Fitting an antibody to a sigma factor

A protein surface that mixes charged and nonpolar side chains poses a chemical problem: a binder must cover the nonpolar patches without leaving the neighbouring charges stripped of water and unpaired. The site here was such a surface, mostly helical, on a sigma-70 family RNA polymerase sigma factor from Nonomuraea. The binder was an antibody Fv.

Target sequence: MPVLNLAFEQLTAEELLAELADPQITEMRAVRVRERLVEMHEGLVSEVTRRYRFRGEPMEDLRQAAYVGLMKAVNGFDPELGHEFRGYAMITMTGEVKRHFRDRTWAIRVP

Starting design: VH: EVKLLESGGGLVKPGGSLKLSCTASGITSNKAFMSWVRQIPEKRLEWVASITIEDQTFYPDSVAGRFTISRDNVRNILYLQMSSLRSEDTALYYCARGFRLLYWGQGTLVTVSS VL: DIVMTQAAFSNPVTLGTSASISCRSTKSLVDNYGDTYLYWYLQKPGQSPQLLIYQASRRYSGVPNRFSSSGSGTDFTLRISRVEAEDVGVYYCAQSLELPLTFGGGTKLEIK

Computed backbone of the complex, before any changes:
């Protein structure tokens, strides 16, 4: 067999997203795949939090808002609709960070 | 084959309100990223609202606070509630499905005039 | 906001010849991972827009291979080889790097 043993941690984001699109995926596998996708994209979370870090909020709160957005992207990604995961994720994360600032109504400005 | 059909357009006076609907057929999922895009005849396209599967909503500054996107997942209907309408809101309003605006309806015309 | 700029008209073309349509953005559309968030749509007369090109250079499924797109950063070109009568319409570029989503003003392709 030309196929070698691929460890789960060696799968690409594209391969993991393809597994989530498979209607035969088990619930346990899907949870593990989603967790891995979030872990792989922590760099995007850092990128979003750096954009907003001097706007009066602790970095941990910005990180939490961005993680909520990333989870929404993982849950809402549909490859049949023809869009890139990273671009979609950046929009959902930015939306959650901006929502965080709007919920803090007394002094915060969002760009 | 995915098909989208907008309705609810019409003539309305400035300051008035209108609610647009978009029905979908031929879909494999009850939820998707959905958008409203408007077009002034013979002119540019302008994005006006989006809603994610997780019900996050997004608007440009030109309509923020006046327009509300929503949906009924049971009936597969997308809505755009428009209020405080202005003459510059006159346009053909499309609903679109997918983050990259893959499927479009035929549009419904909104005319805001005295 | 990222502004997308297109000329309103292309030079009229003879059927069977090539056409080029340009689009410029005020900000690079390339992210830190090398992806480019530039799209092309065609609106044929009396129809709604349809997707032709995504990620700057990839044809959407079913789009004829006589459509191609190139460019990076801020300058992009859609090329149509062997123009056919059904290619008549307005071509829009669009970006999705950041909100608000924005479109070019559209370029009308005309046949001589």
């Amino acid at each position: 067999m030309p196929v070698l043993n691929l460890a789960f941690e060696q799968l690409t984001a594209e391969e993991l997203l393809a597994e989530l699109a498979d209607p035969q995926i088990t619930e346990m596998r899907a949870v593990r795949v989603r967790e891995r996708l979030v872990e792989m994209h922590e760099g995007l979370v850092s990128e979003v939090t750096r954009r907003y870090r001097f706007r009066g909020e602790p970095m941990e709160d910005l990180r939490q808002a961005a993680y909520v957005g990333l989870m929404k992207a993982v849950n809402g990604f549909d490859p049949e609709l023809g869009h890139e995961f990273r671009g979609y994720a950046m929009i959902t994360m930015t939306g959650e960070v901006k929502r965080h600032f709007r919920d803090r109504t007394w002094a915060i400005r969002v760009p | 084959e995915v098909k989208l059909l907008e309705s609810g357009g019409g003539l309305v006076k400035p300051g008035g309100s209108l609610k647009l609907s978009c029905t979908a057929s031929g879909i494999t999922s009850n939820k998707a990223f959905m958008s409203w895009v408007r077009q002034i005849p013979e002119k540019r396209l302008e994005w006006v609202a989006s809603i994610t599967i997780e019900d996050q909503t997004f608007y440009p500054d030109s309509v923020a606070g006046r327009f509300t996107i929503s949906r009924d997942n049971v009936r597969n209907i997308l809505y755009l509630q428009m209020s405080s309408l202005r003459s510059e809101d006159t346009a053909l309003y499309y609903c679109a499905r997918g983050f990259r605006l893959l499927y479009w309806g035929q549009g419904t015309l909104v005319t805001v005039s005295s | 906001d990222i502004v997308m700029t297109q000329a309103a008209f292309s030079n009229p073309v003879t059927l069977g010849t090539s056409a080029s349509i340009s689009c410029r953005s005020t900000k690079s559309l390339v992210d830190n991972y090398g992806d480019t968030y530039l799209y092309w749509y065609l609106q044929k007369p009396g129809q709604s827009p349809q997707l032709l090109i995504y990620q700057a250079s990839r044809r959407y499924s079913g789009v004829p291979n006589r459509f191609s797109s190139s460019g990076s950063g801020t300058d992009f070109t859609l090329r149509i080889s062997r123009v056919e009568a059904e290619d008549v319409g307005v071509y829009y570029c669009a970006q999705s790097l950041e909100l608000p989503l924005t479109f070019g003003g559209g370029t009308k392709l005309e046949i001589k």

All structures, and all judgments of whether an edit strengthened, weakened or preserved binding, were computed rather than measured. Binder residues are marked HC (heavy chain) or LC (light chain) and numbered sequentially along each chain; unmarked residues belong to the target.

1. Versus the starting design, the variant with HC F99A, HC L102W and LC N32Y was predicted to be the weaker binder. In CDR-H3, HC F99 had rested against H83, G87, Y88 and I91, whereas HC L102 and LC N32 only grazed L81 and E47, respectively. The variant could not be placed reliably. Losing the large ring was a plausible cause, though the edits were not separated.

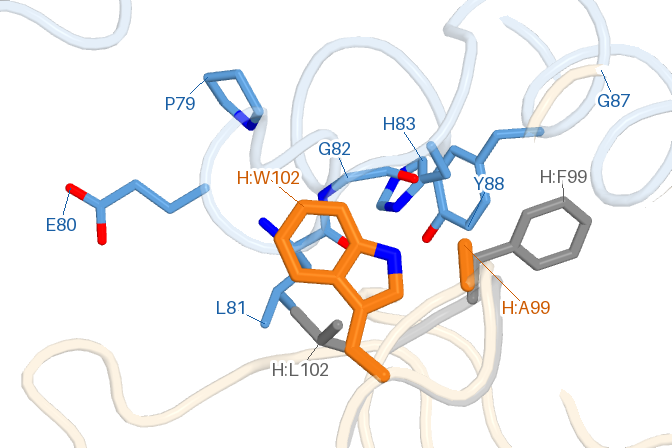
HC F99A and HC L102W on the earlier pose near L81, H83, G87 and Y88, with old side chains gray, new ones orange and target residues blue. The close-ups each come from a single predicted structure, whose polar contacts are dashed; the description keeps to bonds found in a majority of the models.

2. The CDR-H3 edit HC F99H, made alone, weakened predicted binding. The antibody adopted another pose, with the histidine against A7, Q10 and L11 and hydrogen-bonded to the A7 backbone. A smaller, more polar ring apparently could not replace phenylalanine beside Y88 and I91.

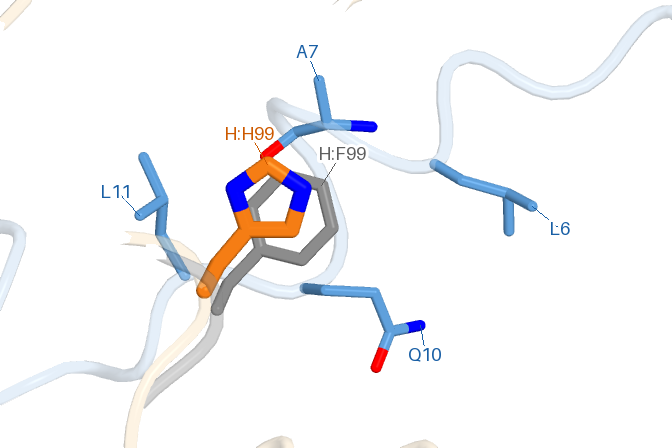
HC F99H near L6, A7, Q10 and L11, with the old binder overlaid on the variant's pose.

3. The complex bearing HC F33E, HC F99Y and LC L99V was predicted to be far looser than the starting one. HC F33 in CDR-H1 had touched Y88, LC L99 in CDR-L3 had touched I91, and HC F99 had touched both. No dependable pose emerged. Adding a charge and a hydroxyl while shortening the leucine probably disrupted this nonpolar cluster.

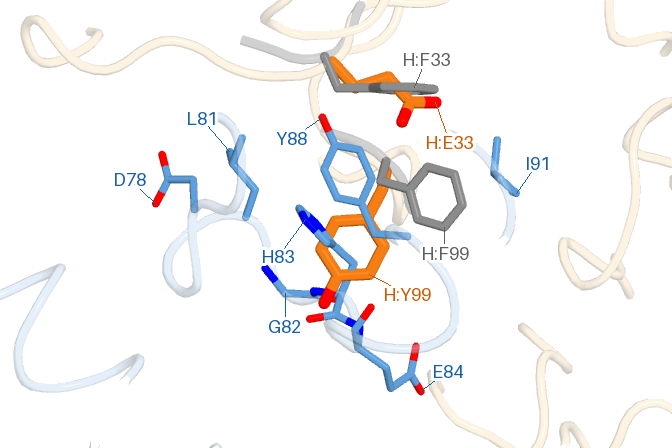
HC F99Y and HC F33E on the earlier pose near H83, E84, Y88 and I91.

4. The binder with HC Q56R, HC F58Y and LC Y39K underperformed the starting design in the prediction. In CDR-H2, HC Q56 had hydrogen-bonded to E96 and the T92 backbone, and HC F58 had covered I91 and G95. In CDR-L1, LC Y39 had hydrogen-bonded to E84. Although positive charges might seem suited to those glutamates, the pose shifted, none of the new side chains held a contact, and HC E54 left K72.

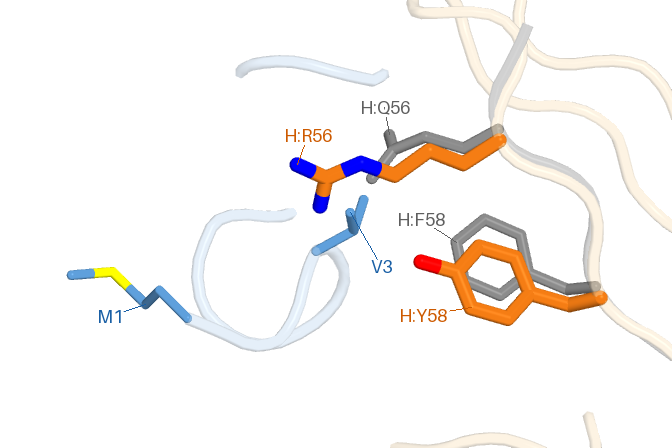
HC Q56R and HC F58Y with M1 and V3, the old binder overlaid on the variant's pose.

5. For the variant with HC F33Y, HC E54D and HC Q56S, computed affinity declined. HC Y33 kept Y88 and added I91, but HC D54 only brushed K72, and HC S56 bonded to K72 instead of T92 and E96. The shifted antibody gained a salt bridge to R102, yet brought LC K27 near the like-charged R55 and lost light-chain contacts with G87 and E84. The shorter CDR-H2 side chains may have lacked the reach to hold the original arrangement.

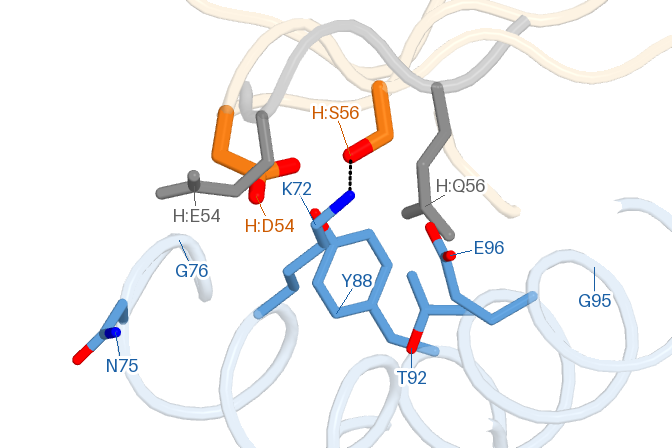
HC Q56S and HC E54D near K72, Y88, T92 and E96.

6. Predicted affinity following HC G98N, HC F99V and LC Y39A turned out about unchanged. The pose, however, was different. HC G98 had lain near L81, but the asparagine bonded to E15; HC V99 met L6, Q10 and L11, and LC A39 lost the bond to E84. New contacts seemingly compensated for the old ones, and the starting design was kept.

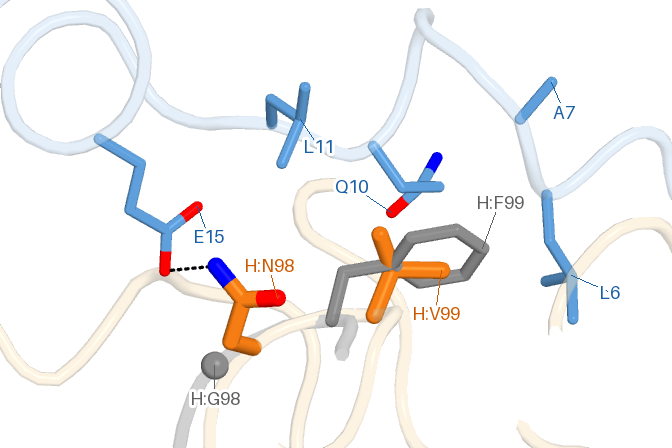
HC F99V and HC G98N near L6, Q10, L11 and E15, with the old binder overlaid on the variant's pose.

7. Versus the starting design, the variant with HC L102Q, LC T36A and LC Y37I was predicted to bind far more weakly. Of the replaced residues, only LC Y37 in CDR-L1 had been closely engaged, lying on G87 and hydrogen-bonding to its backbone. Glycine leaves room for a ring to approach, and branched isoleucine has neither ring nor hydroxyl. That loss may explain why no reliable pose was found.

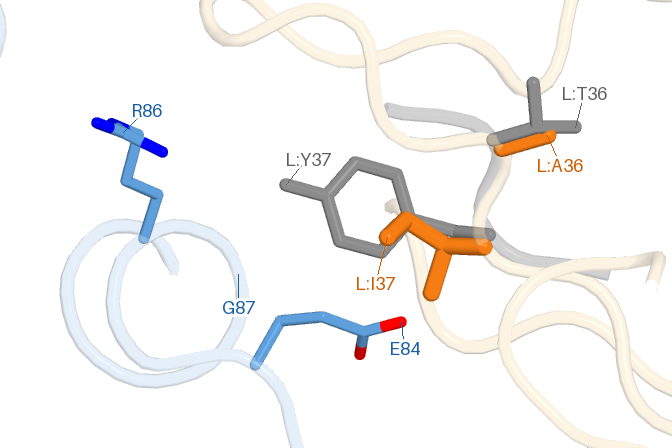
LC Y37I and LC T36A on the earlier pose near E84, R86 and G87.

8. The CDR-L1 edit LC Y33L greatly weakened predicted binding. The tyrosine had lain against L44 and R86, and this edit alone left the antibody without a convincing placement. Leucine is hydrophobic too, so the site probably needed something more, such as a broad aromatic face beside the arginine or a polar tip.

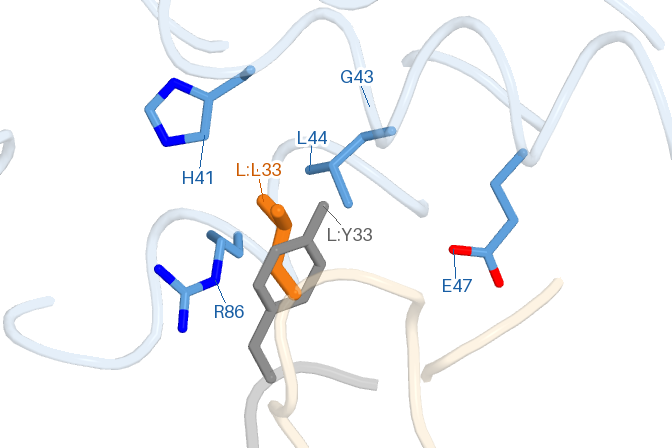
LC Y33L near H41, G43, L44 and R86.

9. The complex bearing HC F33L, HC T52I and LC N32I was expected to be much looser than the starting one. The edits removed the HC F33 ring from Y88 and replaced small polar residues that had skimmed Y88 and T92 (HC T52) or E47 (LC N32). Disturbed packing around Y88 was one possible cause, but there was no trustworthy pose to confirm it.

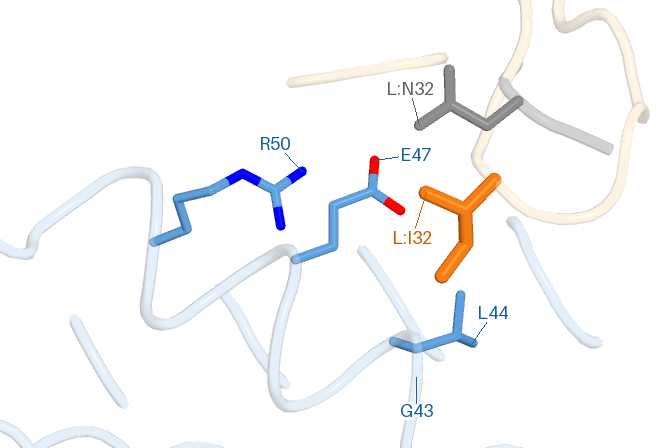
LC N32I near G43, L44, E47 and R50.

10. The binder with HC T52E, LC Y37P and LC Y39K fell far short of the starting design in predicted binding. The tyrosines that had bonded to G87 and E84 were gone, and no clear pose remained. Proline may also have distorted CDR-L1, while glutamate may have put a poorly solvated charge beside Y88.

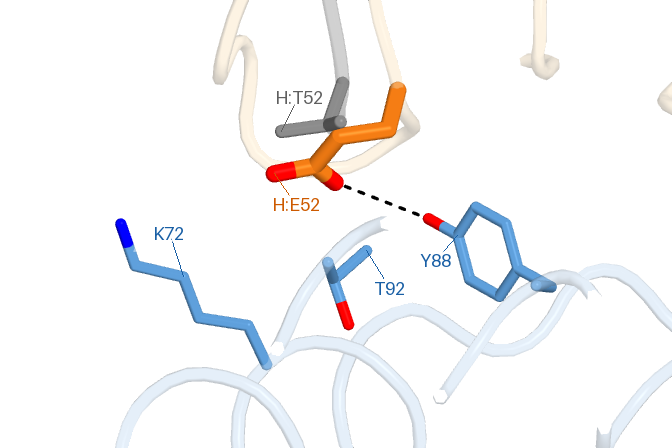
HC T52E near K72, Y88 and T92.

11. For the variant with HC R100P, LC N32I and LC E98Q, predicted affinity improved. In CDR-H3, HC P100 gave up a salt bridge to E84. However, LC I32 settled against G43 and E47, and its neighbour LC Y33 gained a hydrogen bond to the M40 backbone. In CDR-L3, LC Q98 brushed R51, where the glutamate had made no lasting contact. Better seating of CDR-L1 may have outweighed the lost ion pair, although no edit was isolated. All three were carried forward in the best design so far.

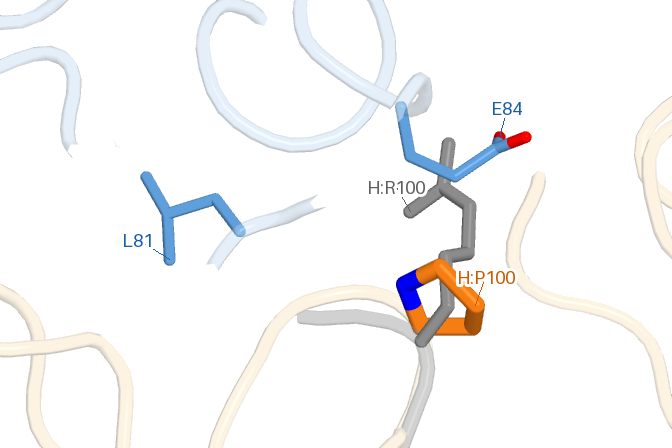
HC R100P near L81 and E84, with the old binder overlaid on the variant's pose.

12. Computed affinity following HC F99G, LC Y33H and LC Y54A turned out level with that of the best design so far. The antibody moved: HC G99 only grazed L6, L11 and E15, LC H33 met R32 instead of the patch around L44, and the framework residue LC A54 lost contact with H83. These sparse contacts did not explain the tie, and the edits were not kept.

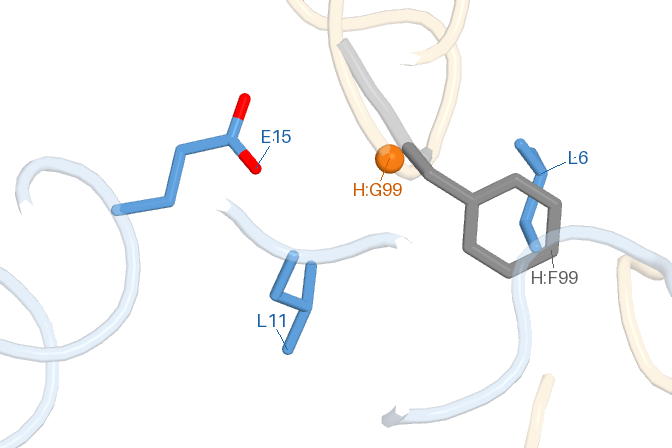
HC F99G near L6, L11 and E15, with the old binder overlaid on the variant's pose.

13. Versus the best design so far, the HC L102R variant was predicted to be the stronger binder. Like the leucine, this CDR-H3 arginine only skimmed E80, with no salt bridge. The gains lay elsewhere: HC I53 reached D78, LC Y37 reached M90, and LC R58 hydrogen-bonded to H83. Longer-range attraction to an acidic region, or a small adjustment of the loop, may have been responsible. The edit was carried forward.

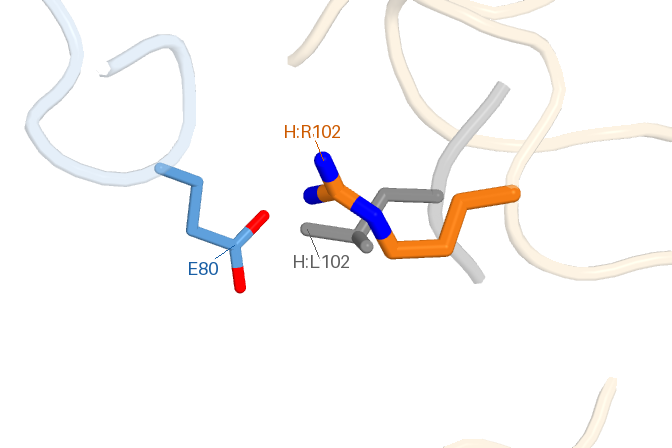
HC L102R near E80.

14. The edits HC F99L in CDR-H3, LC D31E in CDR-L1 and LC R58M in CDR-L2 sharply weakened predicted binding relative to the best design so far. In a different pose, HC L99 met L6 and A7 rather than Y88 and I91. LC E31 exchanged glancing contacts around R86 for a salt bridge to R32, and LC M58 lay against D22, Q24 and I25, the bond to H83 gone. The new contacts were apparently poor substitutes.

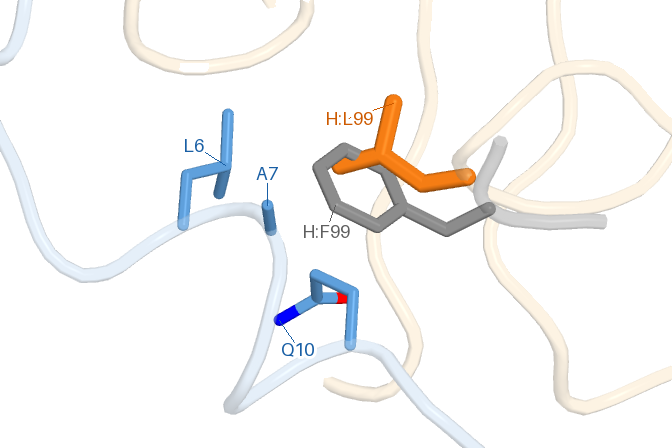
HC F99L near L6, A7 and Q10, with the old binder overlaid on the variant's pose.

15. The complex bearing HC F33E, LC Y54F and LC R58I was predicted to be far looser than that of the best design so far. LC Y54 had only brushed E84, so the likelier causes were a carboxylate replacing the ring against Y88, as in round 3, and the loss of the LC R58 bond to H83. The variant could not be positioned with confidence and was set aside.

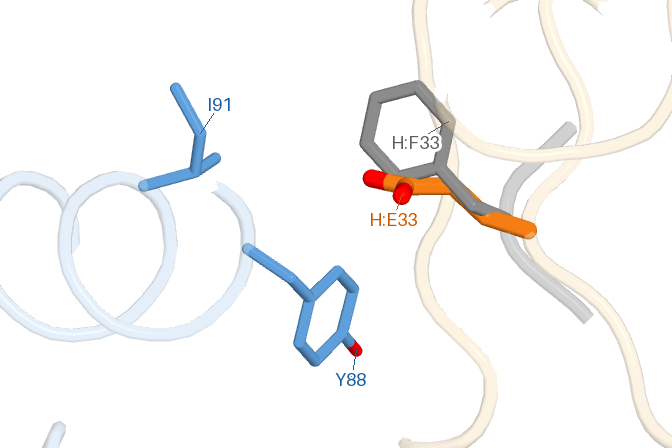
HC F33E on the earlier pose near Y88 and I91.

The best design overall came from round 13 and carried HC R100P, HC L102R, LC N32I and LC E98Q. It was predicted to bind far better than the start, with moderate confidence in the modelled interface.

Final design: VH: EVKLLESGGGLVKPGGSLKLSCTASGITSNKAFMSWVRQIPEKRLEWVASITIEDQTFYPDSVAGRFTISRDNVRNILYLQMSSLRSEDTALYYCARGFPLRYWGQGTLVTVSS VL: DIVMTQAAFSNPVTLGTSASISCRSTKSLVDIYGDTYLYWYLQKPGQSPQLLIYQASRRYSGVPNRFSSSGSGTDFTLRISRVEAEDVGVYYCAQSLQLPLTFGGGTKLEIK

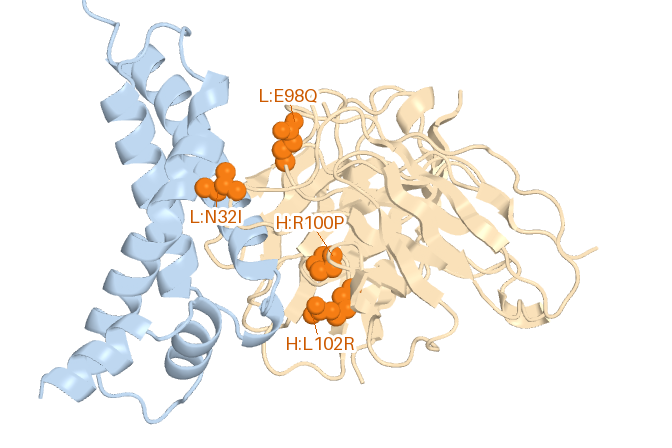
The final complex, with the target pale blue, the binder pale orange and side chains that differ from the start as orange spheres.

The predictions favored nonpolar cover for Y88 and I91, supplied by HC F33, HC F58, HC F99 and LC L99. They also favored tyrosines at LC 33 and LC 37, which combined packing with hydrogen bonds to the target backbone. Polar partners completed the site: HC Q56 for T92 and E96, LC D35 for R86, LC Y39 and LC Q55 for E84, and LC R58 for H83. At the margins, arginine was preferred to leucine at HC 102, and HC P100, LC I32 and LC Q98 were favored as a set.

Single edits argued against histidine at HC 99 and leucine at LC 33. Indeed, every variant lacking HC F99 lost the original pose, even when predicted affinity held. Combined edits argued, less directly, against putting an acid beside Y88, shortening the polar side chains of CDR-H2, placing lysine at LC 39, or making LC 58 nonpolar.